Q: The target is a putative bacterial toxin-antitoxin system toxin component of the PIN family: MKIVLDTNVLISSILIEGSITDIALTKAEKYHDILCSDKIYGELVKALMLPKFDKYISRYRRKKFMESFENRATFVKVEEVINACRDPKDNMFLELAVSAKADLIITGDKDLLELNPFRGTQIISPKEFIEQI

The starting nanobody, numbered sequentially along its chain, is: QVQLQESGGGLVQAGGSLRLSCAASGSVDSILSAGWYRQAPGKQRELVAHSGILGSLKYADSVKGRFTISRDNAKNTVYLQMNSLKPEDTAVYYCNAKVYLDNGYSRKYWGQGTQVTVSS

Backbone model:
Amino acid sequence: MKIVLDTNVLISSILIEGSITDIALTKAEKYHDILCSDKIYGELVKALMLPKFDKYISRYRRKKFMESFENRATFVKVEEVINACRDPKDNMFLELAVSAKADLIITGDKDLLELNPFRGTQIISPKEFIEQI
Amino acid sequence: QVQLQESGGGLVQAGGSLRLSCAASGSVDSILSAGWYRQAPGKQRELVAHSGILGSLKYADSVKGRFTISRDNAKNTVYLQMNSLKPEDTAVYYCNAKVYLDNGYSRKYWGQGTQVTVSS
Repeated sequence: MKIVLDTNVLISSILIEGSITDIALTKAEKYHDILCSDKIYGELVKALMLPKFDKYISRYRRKKFMESFENRATFVKVEEVINACRDPKDNMFLELAVSAKADLIITGDKDLLELNPFRGTQIISPKEFIEQI
Repeated sequence: QVQLQESGGGLVQAGGSLRLSCAASGSVDSILSAGWYRQAPGKQRELVAHSGILGSLKYADSVKGRFTISRDNAKNTVYLQMNSLKPEDTAVYYCNAKVYLDNGYSRKYWGQGTQVTVSS
């Protein structure tokens, strides 16, 4: 399946080994096609390199994670403009999903989850993804 | 159909310079990221230089200050300028690039490699 992961799911996965988000990312990497866009990747890098993470995860490990993700993900040029989210920064996940005709968006964000389904894309939690996909 | 075509390899004396080129052709819209790898006989392929999606640059310790990766996005071409070459730099050099295809999706490709031989 073609899958879009919320940046918070990606950040959470590296913070807590064995977490629901870690398991979800591992399953997505092994069995599915993880999609990304230039905009989402830029926001992921900015978020992961915030100083608040320095005491939890070294900058080296965060950089290695970003390199691995860049290598593994399929990047898609986004051609859609969407204004559906309360937080405008979250529109980029919908824009990617519609542009790529993604099957899933995986998120814990209630504002995104309440938009399910969005133009043929299912929006589900990491827990639902692990249990039902 | 996409191909990466490498050029600029050859035989050079120690202390010399070479410039490698890697041109992406076919159904390619643009280069997203690219790198140069090398493999000497009996050794594993190793990263030499990489230019990432956001323009980040990474070099192997053994080539820092001597090698420079660059791109010409208008020509869909990646370069490796190799200065102060040493016999230890002797290897087959491979281009690797992640490109946007004309359909808007990215895909990774490898070139066939070009031999660089540095004589003492």

A: All structures and binding changes here are computed, and none is confirmed by measurement.

Q: In the first trial, is p.Leu32Tyr predicted to reduce binding? The binder's Leu32, in CDR1, rests against target Phe75.

A: Yes, greatly, so the starting design remains the reference. No reliable pose emerges, and the larger ring may simply not fit.

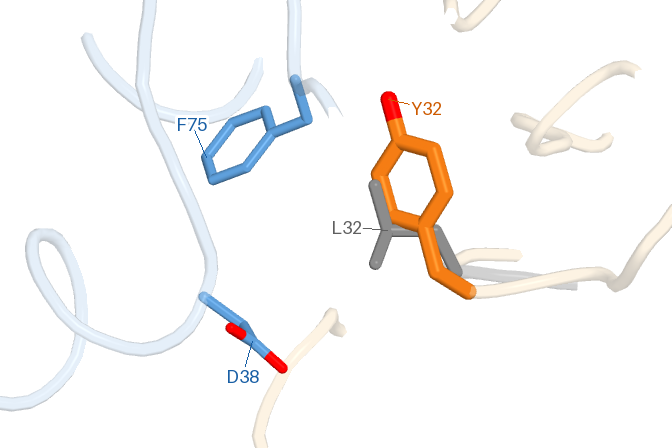
The p.Leu32Tyr site with target Asp38 and Phe75; close-ups show old side chains in gray, new ones in orange and target residues in blue. Each close-up shows one of several predicted models, with close polar atoms joined by dashes; the description keeps to bonds found in a majority of the models.

Q: Nearby, binder Ser30 grazes target Lys77. Does p.Ser30Val lose or gain predicted affinity?

A: It loses affinity and is dropped. Valine makes no lasting contact, and a hydroxyl probably suits the neighboring charge better.

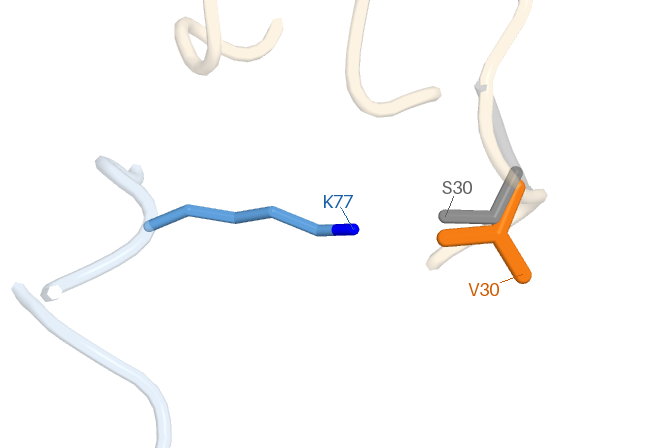
The p.Ser30Val site with target Lys77.

Q: In CDR3, Tyr105 packs against target Val76 and Ala100 and hydrogen-bonds to the latter's backbone. Is predicted binding preserved with p.Tyr105Phe?

A: Preserved and improved, making this the reference. Phenylalanine gives up the hydrogen bond but keeps the packing and adds target Thr74. This largely nonpolar patch seems to value the ring more than the hydroxyl.

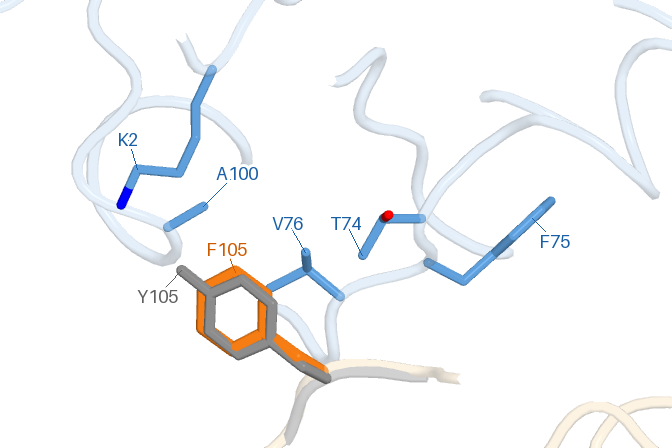
The p.Tyr105Phe site with target Thr74, Val76 and Ala100.

Q: CDR1's Ser33 only brushes target Glu70. What happens with p.Ser33Thr?

A: Predicted binding improves, and the mutation joins the reference. Threonine packs against Glu70, its extra methyl perhaps filling a small gap, although binder Phe105 loses touch with target Thr74.

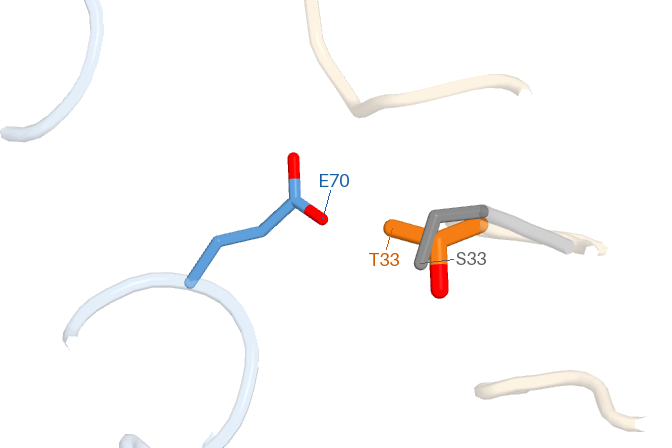
The p.Ser33Thr site with target Glu70.

Q: With Leu32 against target Phe75 and Thr33 against target Glu70, is p.Leu32Arg+p.Thr33Val expected to bind less well than the reference?

A: Yes, less well, so neither is kept. Arginine forms salt bridges with target Asp38 and Glu70, but valine scarcely reaches Glu70, and binder His50 and Ile53 lose their hydrogen bonds to it. That disruption may outweigh the new bridges, and either mutation could be responsible.

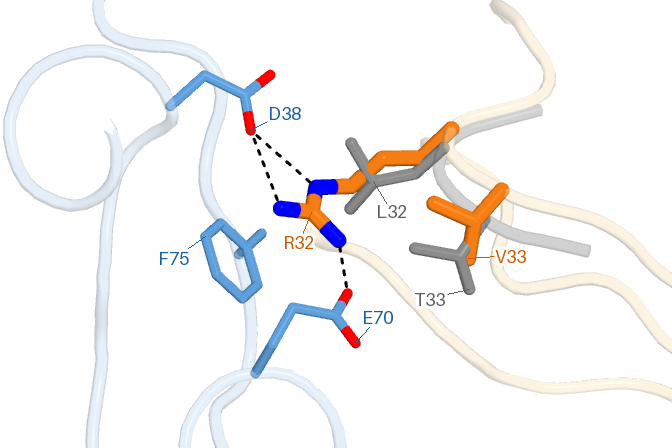
The p.Leu32Arg+p.Thr33Val sites with target Asp38, Glu70 and Phe75.

Q: CDR3's Tyr100 lies across target Phe75, Val76 and Lys77 and hydrogen-bonds to target Asp38. What does p.Tyr100Asp do to predicted affinity?

A: It reduces it sharply and is discarded. The complex has no dependable pose, plausibly because a short, charged side chain cannot replace the ring's broad packing.

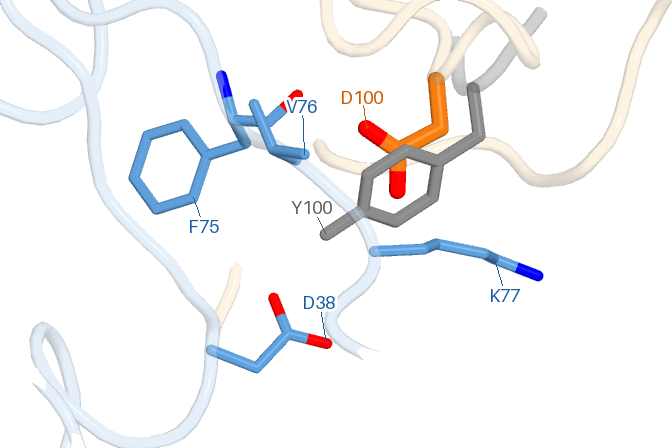
The p.Tyr100Asp variant laid onto the earlier pose, with target Asp38, Phe75, Val76 and Lys77.

Q: Also in CDR3, Lys98 hydrogen-bonds to the target backbone at Glu70, Asn71 and Ala73, and Lys108 bonds to target Asn71. Does p.Lys98Gln+p.Lys108Asn reduce computed binding?

A: No, it roughly holds, and the reference stands. Gln98 keeps only the Glu70 bond and Asn108 hardly meets Asn71. New packing, of binder Leu54 on target Gly42 and binder Phe105 on target Thr74, may compensate.

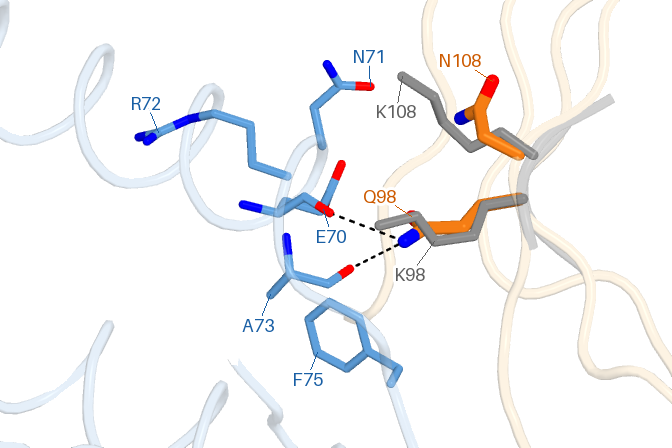
The p.Lys98Gln+p.Lys108Asn sites with target Glu70, Asn71 and Ala73.

Q: CDR2's Ile53 packs against target Tyr41, Glu70 and Phe75, with a backbone hydrogen bond to Glu70, while Tyr100 covers target residues 75 to 77. Does p.Ile53Val+p.Tyr100Asn lose or gain predicted affinity?

A: It loses a great deal and is set aside, with no trustworthy pose. Both side chains shrink. The aspartate result makes loss of the ring a likely cause, but valine's share is unknown.

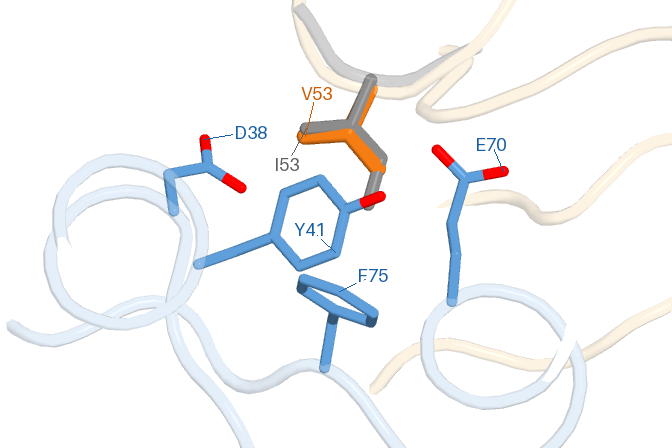
The p.Ile53Val site with target Tyr41, Glu70 and Phe75.

Q: CDR2's Lys58 forms a salt bridge with target Glu67, close to the like-charged target Lys64. CDR3's Ser106 packs against target Phe75 and hydrogen-bonds to its backbone. Is predicted binding preserved with p.Lys58Tyr+p.Ser106Ile?

A: No, it is greatly reduced, so both are dropped. The model finds no convincing arrangement. Tyrosine removes a charge pair and isoleucine may crowd the closely paired backbones, but their effects cannot be separated.

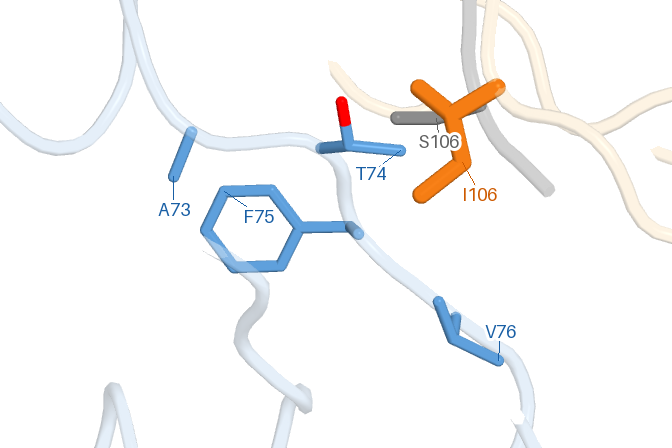
The p.Ser106Ile site, laid onto the earlier pose, with target Thr74, Phe75 and Val76.

Q: Gly52 in CDR2 sits just within reach of target Glu70. What happens with p.Gly52Thr?

A: Predicted binding deteriorates, and glycine stays. Threonine makes equally little contact with Glu70, and binder Phe105 regains target Thr74, so the contacts do not explain the loss.

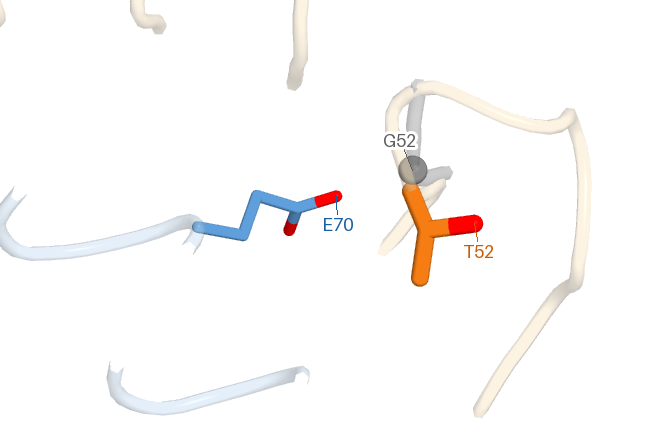
The p.Gly52Thr site with target Glu70.

Q: Binder Phe105 rests on target Val76 and Ala100. Is p.Phe105His expected to bind less well?

A: Yes, and phenylalanine is retained. Histidine holds only Val76, suggesting that a smaller, more polar ring covers this patch poorly.

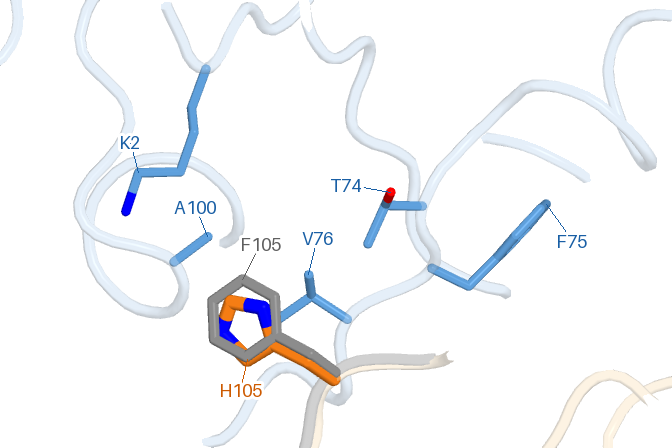
The p.Phe105His site with target Val76 and Ala100.

Q: Gly52 skims target Glu70, while Ile53 contacts target Tyr41, Glu70 and Phe75. What does p.Gly52Tyr+p.Ile53Tyr do to predicted affinity?

A: It leaves it about level, so the reference is unchanged. Tyr52 packs against target Glu67 and Glu70, and Tyr53 trades Phe75 for packing and a hydrogen bond with target Asp38. Binder His50 loses its bond to Glu70 and binder Lys58 its bridge to Glu67, so gains and losses may cancel.

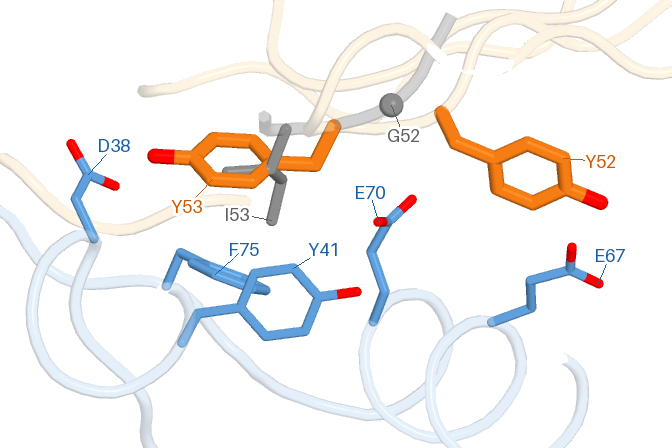
The p.Gly52Tyr+p.Ile53Tyr sites with target Asp38, Tyr41, Glu67 and Glu70.

Q: Leu32 leans on target Phe75, and Lys108 hydrogen-bonds to target Asn71. Does p.Leu32Ala+p.Lys108Asn reduce predicted binding?

A: No, it increases it, and both enter the reference. Ala32 has no stable contact, while Asn108 bonds to both the side chain and backbone of Asn71. Binder Ser30 gains a hydrogen bond to target Lys77, and binder Lys98 and Phe105 gain packing on target Phe75 and Thr74, respectively. Less bulk at 32 may let the loops settle closer, though neither mutation is tested alone.

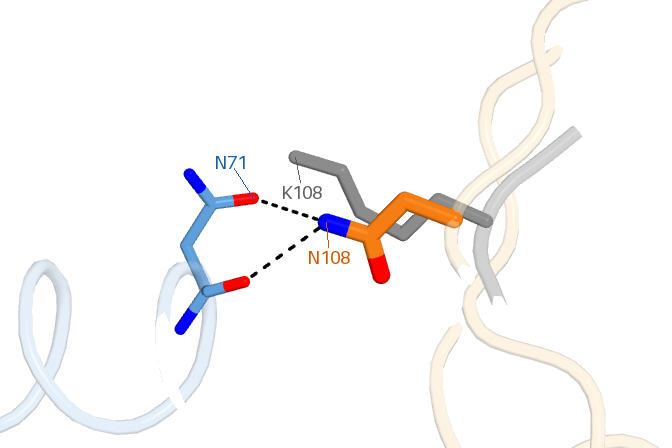
The p.Lys108Asn site with target Asn71.

Q: CDR3's Gly104 makes a backbone-to-backbone hydrogen bond with target Lys77. Does p.Gly104Arg lose or gain predicted affinity?

A: Neither, and it is not adopted. Arginine keeps that bond, adds contacts with Lys77 and forms a salt bridge with target Glu79. The cost of desolvating and ordering a long side chain may offset these additions.

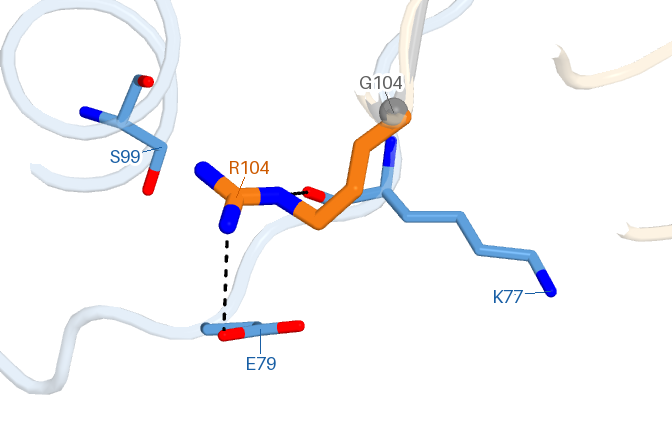
The p.Gly104Arg site with target Lys77 and Glu79.

Q: Tyr100 now packs against target Phe75, Val76 and Lys77 without its Asp38 bond. Is predicted binding preserved with p.Tyr100Arg?

A: No, it falls steeply, and tyrosine stays. The pose becomes uncertain. Since both charges fare badly here, the missing aromatic ring is the likelier explanation.

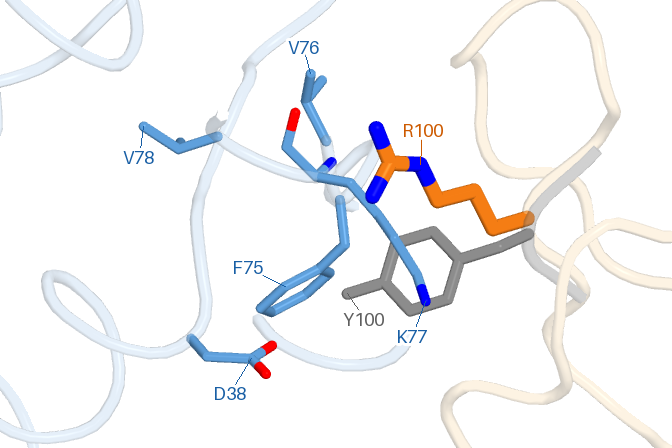
The p.Tyr100Arg variant laid onto the earlier pose, with target Phe75, Val76 and Lys77.

Q: Thr33 packs against target Glu70, and Phe105 against target Thr74, Val76 and Ala100. What happens with p.Thr33Gly+p.Phe105Tyr?

A: Predicted binding deteriorates, so neither is carried forward. Tyr105 keeps the packing and restores the bond to Ala100's backbone, but Gly33 loses hold of Glu70. Binder Ile53 leaves target Tyr41, while binder Leu54 gains target Val45. Both mutations remove features favored earlier, so both may contribute.

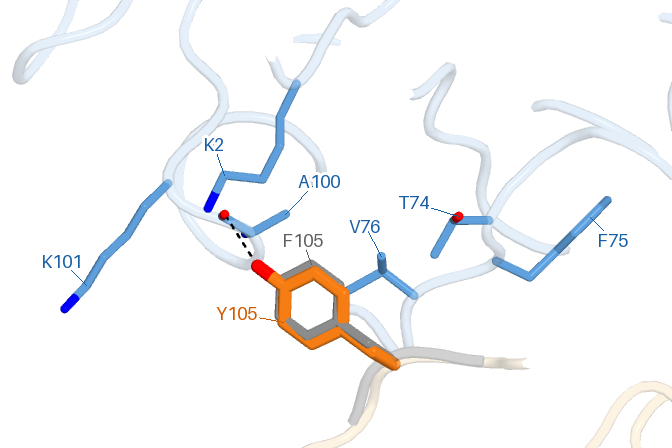
The p.Phe105Tyr site with target Thr74, Val76 and Ala100.

Q: Given Tyr100's packing on target Phe75, Val76 and Lys77, is p.Tyr100Phe expected to bind less well?

A: No, about as well, and the reference keeps tyrosine. Phenylalanine touches the same residues, which suggests that the ring matters and the hydroxyl is dispensable.

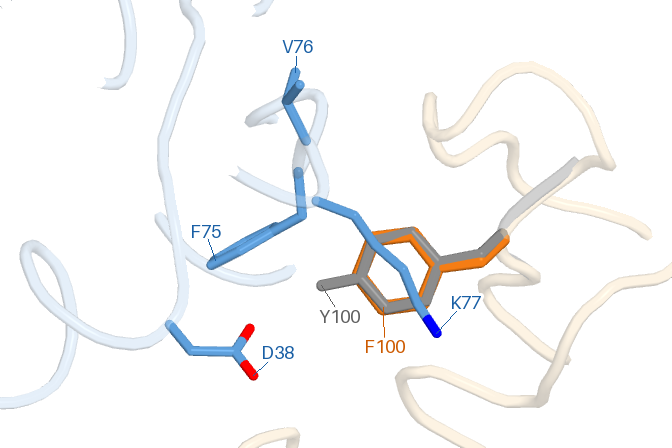
The p.Tyr100Phe site with target Phe75, Val76 and Lys77.

Q: Which design is best overall?

A: The one carrying p.Leu32Ala+p.Ser33Thr+p.Tyr105Phe+p.Lys108Asn, predicted to bind far better than the start, with a confidently modelled interface.

Its sequence is: QVQLQESGGGLVQAGGSLRLSCAASGSVDSIATAGWYRQAPGKQRELVAHSGILGSLKYADSVKGRFTISRDNAKNTVYLQMNSLKPEDTAVYYCNAKVYLDNGFSRNYWGQGTQVTVSS

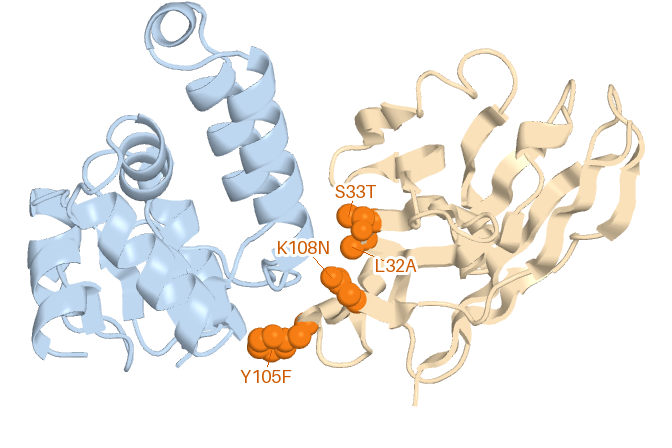
The final complex, with the target pale blue, the binder pale orange and side chains that differ from the start as orange spheres.

Q: What does this target want from a binder?

A: The predictions favor close coverage of the target from Glu70 to Lys77. That calls for an aromatic ring at binder position 100, either tyrosine or phenylalanine, and phenylalanine at 105 against target Val76 and Ala100. Binder Gly104 and Ser106 pair with the target backbone alongside, and binder Asp29 and Ser30 offer polar partners to target Lys77.

Around target Glu70, they favor threonine at binder position 33, with His50, Ile53 and Lys98 supplying hydrogen bonds. Binder Ile53 and Leu54 also cover target Tyr41, and binder Lys58 pairs with target Glu67. A small Ala32 and a hydrogen-bonding Asn108 are favored together.

They disfavor charged replacements for the ring at binder position 100, tyrosine at 32, valine at 30, threonine at 52, histidine at 105, and Tyr58 combined with Ile106. Added salt bridges bring no predicted gain in these trials, and new contacts appear to help little when they displace existing ones around target Glu70.